Student: The target is a DUF2345 domain-containing protein from Rhodospirillales: MSSLKAKSSARSGSAGPAPPAAAEIVIGTIAMMNEAGEVFVDHDFNPAGGPVRAELTAAIDAAAIGRRAALTFLGGDPMRPVVIGLLREAPTTEASPAVVVQRDEERLVLSARQEIVLQCGKASITLTRAGKVLVRGAYVSLRSSGMQRITGASVHIN

The starting binder is: NREAKFRWIMENMPKTIDEIINTTKRIGEAIKAGSSEEEIASLVSSLITAIASLENLIKMLKAL

This is the structural model for those sequences.
Amino acid sequence: MSSLKAKSSARSGSAGPAPPAAAEIVIGTIAMMNEAGEVFVDHDFNPAGGPVRAELTAAIDAAAIGRRAALTFLGGDPMRPVVIGLLREAPTTEASPAVVVQRDEERLVLSARQEIVLQCGKASITLTRAGKVLVRGAYVSLRSSGMQRITGASVHIN
Amino acid sequence: NREAKFRWIMENMPKTIDEIINTTKRIGEAIKAGSSEEEIASLVSSLITAIASLENLIKMLKAL
């Protein structure tokens, strides 16, 4: 009487081993990239217990390291992850980098919102948002193989 | 597995530090040698990547 109802509802499962995870998308993280350009990812289904080398569908850069990534697996093998994309990060309200380094057309540009200071001990060069350029040191030498030009509304020496 | 992740981090952290040191030296040598801007840019890109990897390894270690 009673056991037949429980058996019939419970017995529609599939036969054989659990299907491979090949079609699933797993969220993992980009752990590092080495000198050879190999990318290592960490994810929860890793039998090795630590990050493993992944294949990529597209190039990634240093900004991807530490970010979450969408993974699939070649043949369902958790030791053969493929990074198919990076998850978007919400915009952060924390301070952006204090210094922006830009290289274009044979020049290096350093930018900061308030000031840039190059300092070594007592010597420094300071650039401020207000437009000051301050050079300080126990000894300052300015040398040019061509013209040196000093102009301004006024110049004070000693 | 916490222990396996720790071992992986400790194996890769010294390698990443060595890569940073070696790449920094290569940049200095390339500048002295008058190497192309493309070669120097490639070395700088490698350095930035190695630093990002080290930062993340430290973050992973702190999270254990």

Tutor: All the structures and binding effects we discuss are computer predictions, not laboratory measurements.

Student: What do W8Y, E37Y and A41Y do together?

Tutor: The binder's Trp8, in helix 1, rests against the target's Ala31, Met32, Phe40 and Pro51 and hydrogen-bonds to the Pro51 backbone. Binder Glu37 and Ala41 make no lasting contact. The modelled interaction gets much weaker, leaving no reliable binding arrangement. Losing tryptophan's broad ring is the likeliest cause, though it isn't tested alone.

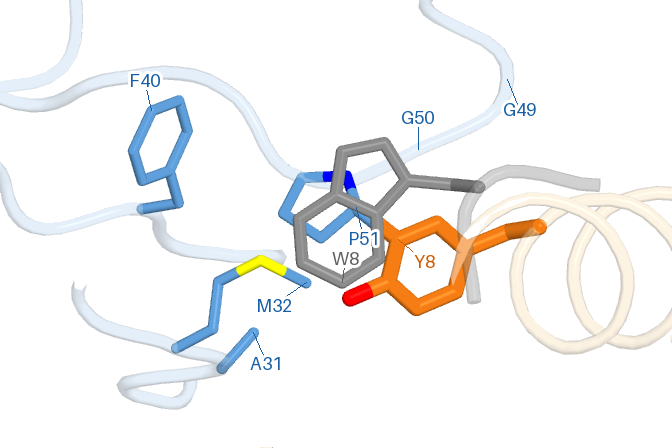
W8Y near target Ala31, Met32, Phe40 and Pro51, with the old side chain gray, the new one orange and target residues blue. In every panel, a dashed line is a polar contact in that particular model; only those that persist from model to model count as bonds in the text.

Student: What about K5N, E19K and R26H?

Tutor: In helix 1, Lys5 and Arg26 form salt bridges with target Asp42 and Glu35, respectively. Glu19 touches Glu35 and hydrogen-bonds to its backbone, despite their like charges. This mutant's modelled interaction is far weaker, with no dependable placement. Giving up the salt bridges may contribute.

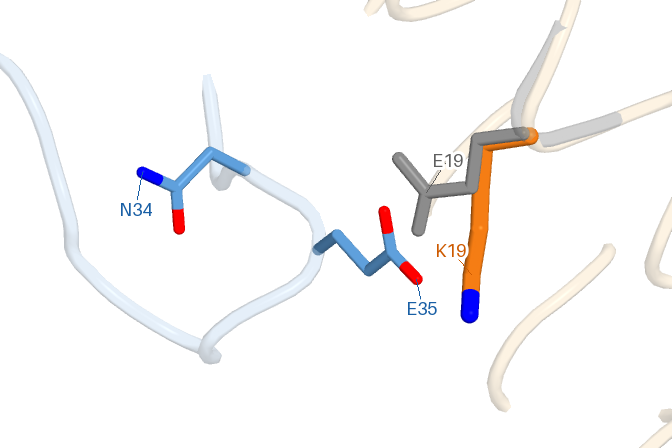
E19K beside target Asn34 and Glu35.

Student: And K5I, A52K and N56I?

Tutor: Lys5 pairs with target Asp42. In helix 2, Ala52 and Asn56 lie against target Ile65, and Asn56 hydrogen-bonds to the backbone of Ile30 and Ala31. The modelled interaction weakens greatly, and the binder's position becomes uncertain. Isoleucine's side chain can supply neither polar link, and lysine may crowd alanine's place.

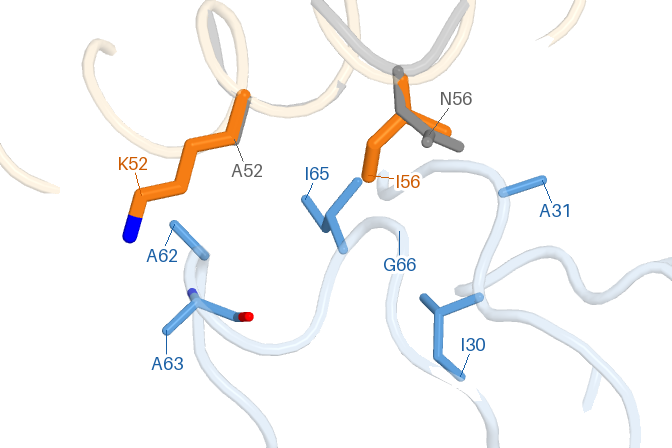
N56I and A52K, overlaid on the parent's pose, near target Ile30, Ala31 and Ile65.

Student: Next come N1F, E19D and N56F.

Tutor: Binder Asn1 grazes target Gly49, Glu19 meets Glu35, and Asn56 bonds to the target's backbone. The result is a much weaker modelled interaction without a trustworthy pose. Phenylalanine at 56 adds bulk and lacks the hydrogen-bonding amide, a plausible culprit.

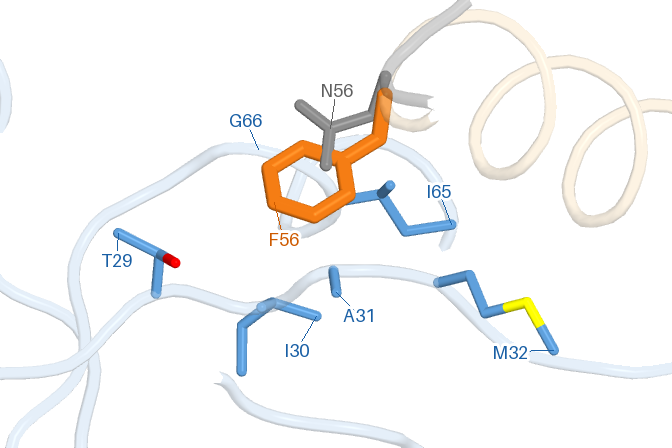
N56F, overlaid on the parent's pose, near target Ile30, Ala31 and Ile65.

Student: How do A52R, N56Q and L57S fare?

Tutor: Ala52 and Asn56 sit on target Ile65, and Leu57 on Met32. The modelled interaction gets far weaker. Arg52 reaches target Ala62, Ala63 and Ile65. Gln56 touches Ala31, Ile65 and Gly66 without the backbone hydrogen bonds, and Ser57 lets go of Met32. The new contacts apparently cannot repay those losses.

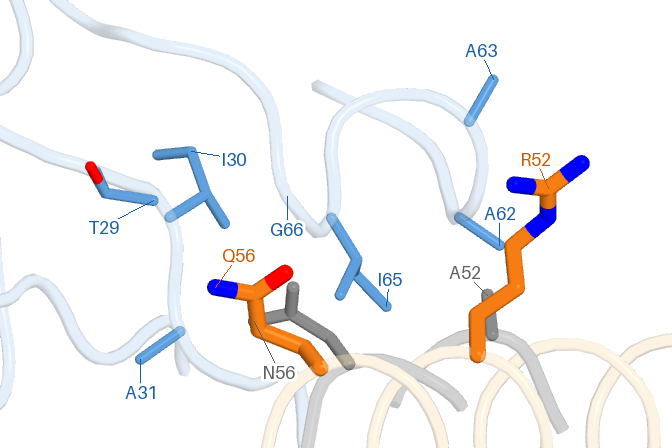
N56Q and A52R near target Ala31, Ala62, Ile65 and Gly66.

Student: What does P14G do? Pro14, in helix 1, has no persistent target contact.

Tutor: The modelled interaction gets stronger, so this becomes the parent sequence. Gly14 stays off the target too, but Lys5 gains a backbone hydrogen bond with target Gly49, Trp8 meets Gly50, and Asn56 meets Gly66. Meanwhile Trp8 leaves Ala31, and the hydrogen bond and salt bridge to Glu35 disappear. Proline distorts helices, so removing it may let this one settle differently.

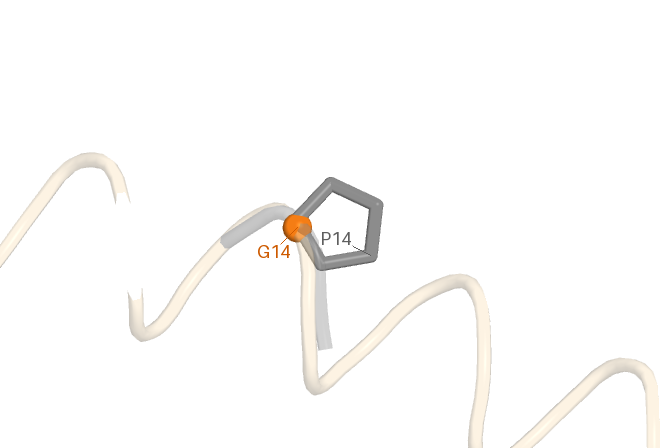
P14G, with no target residue near enough to draw.

Student: What happens with K5N, N12I and S53I?

Tutor: Lys5 holds target Asp42 and Gly49. Binder Asn12 and Ser53 touch Met32, and Ser53 hydrogen-bonds to the Met33 backbone. The modelled interaction becomes much weaker, with no convincing bound arrangement. The lost charge, the lost hydroxyl or crowding around Met32 could each be responsible.

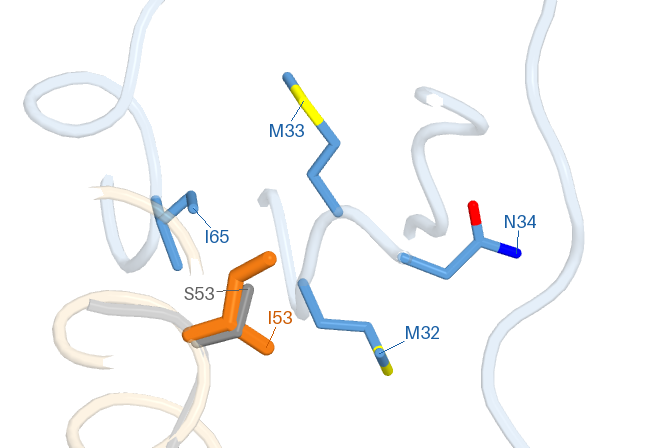
S53I, overlaid on the parent's pose, near target Met32 and Met33.

Student: And E19L, where Glu19 lies against the similarly charged target Glu35?

Tutor: The modelled interaction is essentially unchanged, and we keep the parent sequence. Leu19 still touches Glu35, so relieving the repulsion seems insufficient by itself.

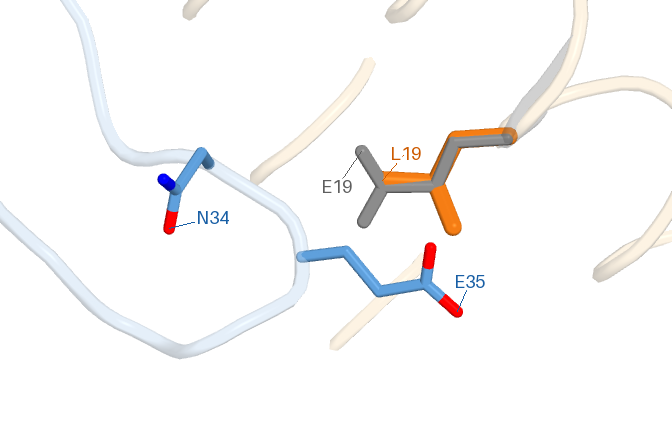
E19L beside target Asn34 and Glu35.

Student: What about T49M? Thr49, in helix 2, contacts target Met33.

Tutor: It gives a stronger modelled interaction and is carried forward. Met49 keeps Met33 and extends to Asp61, Ala62 and Ile65. Its long, flexible side chain probably covers a largely nonpolar patch beyond threonine's reach.

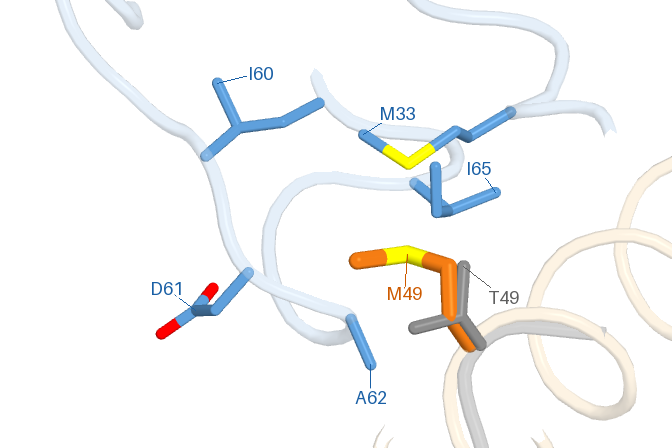
T49M among target Met33, Asp61, Ala62 and Ile65.

Student: Suppose we combine E39Y, A41S and M49V.

Tutor: Binder Glu39 and Ala41 don't engage the target, while Met49 spans that patch. The modelled interaction holds about level, so the parent sequence stays. Val49 retains only target Met33 and Ala62, and the other new residues stay clear. Valine may suffice, unless its companions mask a cost.

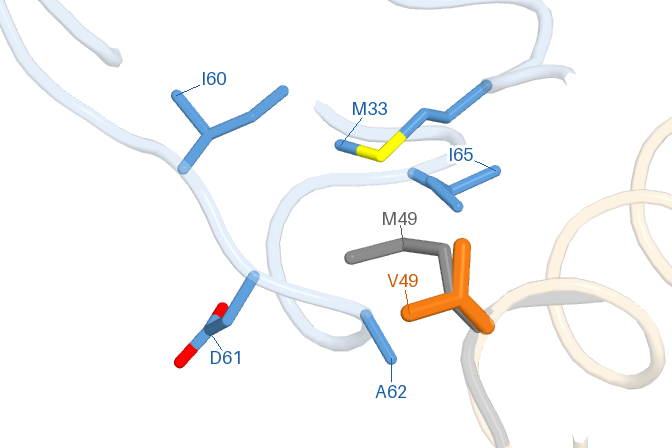
M49V near target Met33, Asp61, Ala62 and Ile65.

Student: And E39Y alone, at that non-contacting helix 2 position?

Tutor: There is no appreciable change in the modelled interaction, and it isn't kept. Tyr39 finds no target partner, which probably explains why.

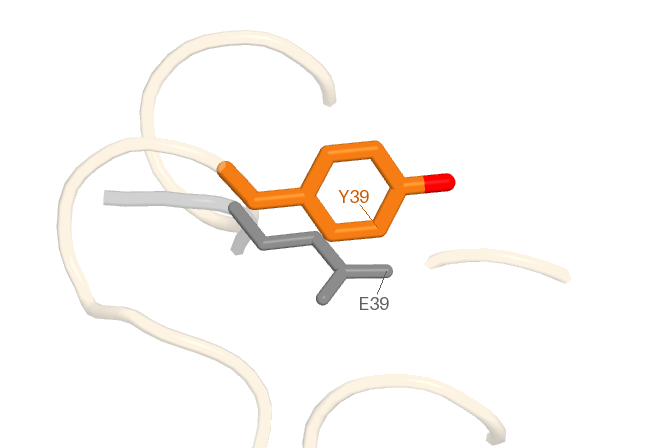
E39Y, with no target residue in drawing range.

Student: What do S53A, N56A and L57F do?

Tutor: Ser53 and Asn56 hydrogen-bond to the backbone of target Met33 and Ala31, respectively, and Leu57 leans on Met32. The modelled interaction weakens sharply, and no credible pose emerges. Alanines cannot make those side-chain bonds, although phenylalanine's bulk may also matter.

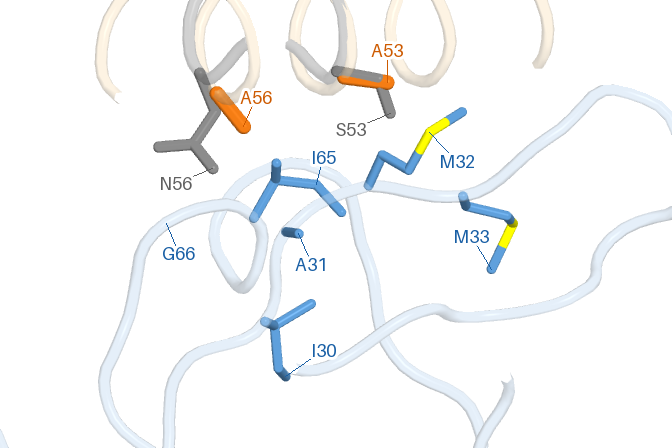
S53A and N56A, overlaid on the parent's pose, near target Ala31, Met32 and Met33.

Student: How about E29R? Glu29, in helix 1, has no regular target partner.

Tutor: The modelled interaction stays much the same, as does our choice of parent sequence. Arg29 has no partner either, so the charge reversal presumably goes unfelt.

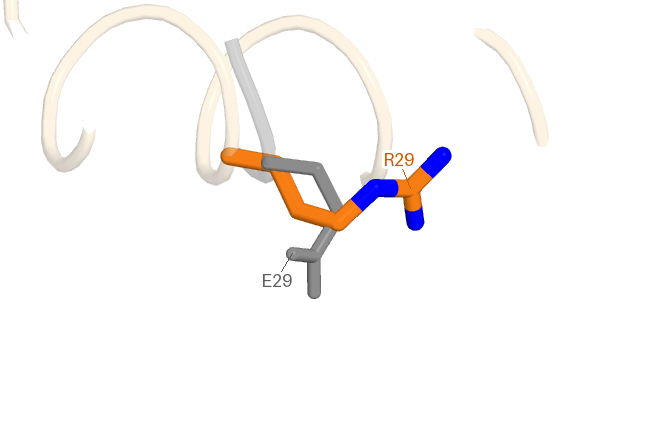
E29R, with no target residue close enough to show.

Student: And M49L, replacing the methionine that touches target Met33, Asp61, Ala62 and Ile65?

Tutor: The modelled interaction gets weaker. Leu49 keeps all but Ile65. Yet the valine mutant also misses Ile65 and holds level, so that loss is an incomplete explanation. Leucine's shape may fit less comfortably.

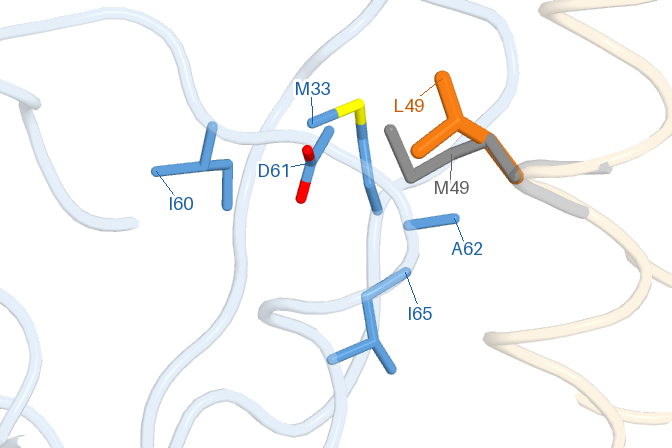
M49L among target Met33, Asp61, Ala62 and Ile65.

Student: What comes of N1S, E19W and E37D?

Tutor: Binder Asn1 brushes target Gly49, Glu19 touches Glu35, and Glu37 is out of contact. Together the mutations make the modelled interaction stronger, and all enter the parent sequence. Trp19 spreads over target Met33, Asn34 and Glu35, while Ser1 and Asp37 behave like their predecessors. The broad ring may help where leucine doesn't, but no mutant isolates it.

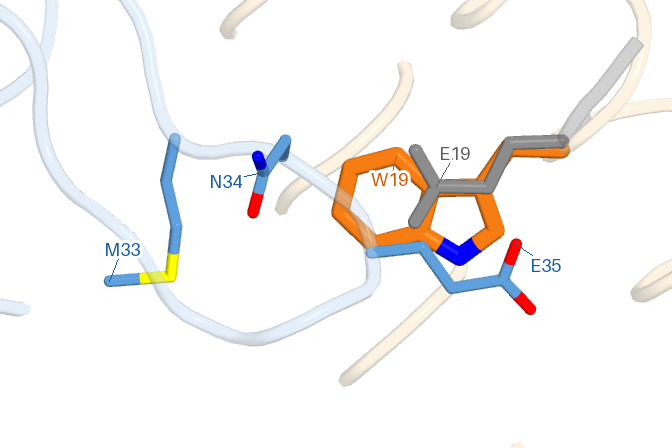
E19W beside target Met33, Asn34 and Glu35.

Student: What about I48T, S53A and M60L, in helix 2?

Tutor: Ile48 skims target Ala62, Ser53 touches Met32 and bonds to the Met33 backbone, and Met60 covers Ala31 and Pro51. A weaker modelled interaction results. Thr48 still skims Ala62, Ala53 keeps Met32 but loses the hydrogen bond, and Leu60 only grazes Ala31. Either loss could account for it.

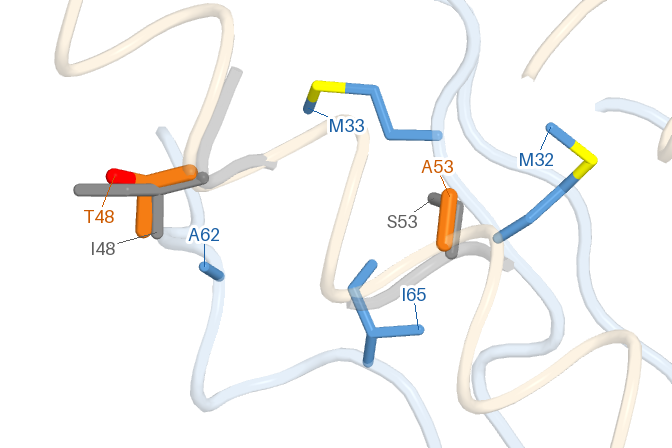
S53A and I48T near target Met32, Met33, Ala62 and Ile65.

Student: And L57V, where Leu57 rests on target Met32?

Tutor: The modelled interaction hardly shifts, and the parent sequence stands. Val57 still reaches Met32, suggesting that a smaller hydrophobic side chain is enough.

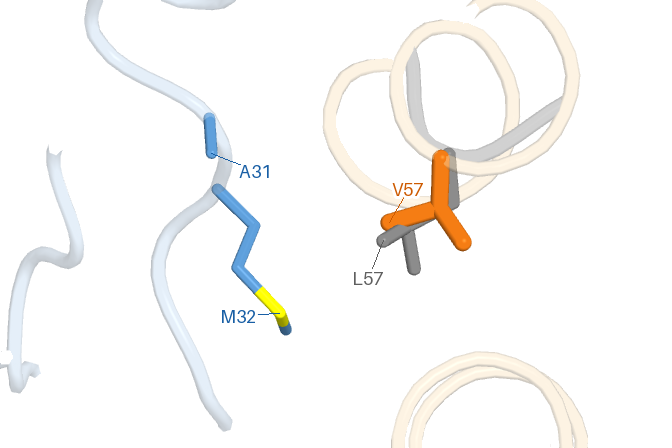
L57V beside target Ala31 and Met32.

Student: Which design is best overall?

Tutor: The one carrying N1S, P14G, E19W, E37D and T49M. Its modelled interaction is far stronger than the starting binder's, and its interface is confidently predicted: SREAKFRWIMENMGKTIDWIINTTKRIGEAIKAGSSDEEIASLVSSLIMAIASLENLIKMLKAL

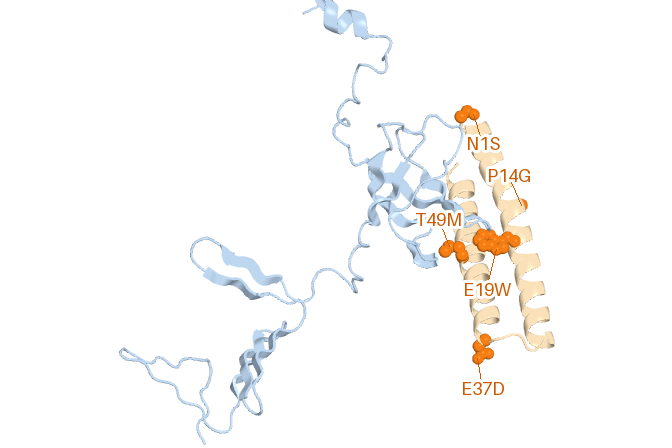
The final complex, with the target pale blue, the binder pale orange and the changed side chains as orange spheres.

Student: So what does this target want from a binder?

Tutor: The predictions favor nonpolar cover over the target's strand from Ala31 to Met33, with hydrogen bonds to its backbone. In helix 1, that means Trp8 over target Met32, Phe40 and Pro51, Asn12 beside Met32, positive Lys5 at Asp42, and probably a broad ring at 19. Glycine does better than proline at 14.

In helix 2, they favor small polar Ser53 and Asn56 for the backbone bonds, compact Ala52 against target Ile65, leucine or valine at 57, and methionine at 49 and 60.

Avoid leucine or threonine at 49, and be wary of replacing Lys5, Trp8, Ser53 or Asn56, although that warning rests on combined mutations. Changes at binder positions 29 and 39, away from the interface, bring no predicted gain.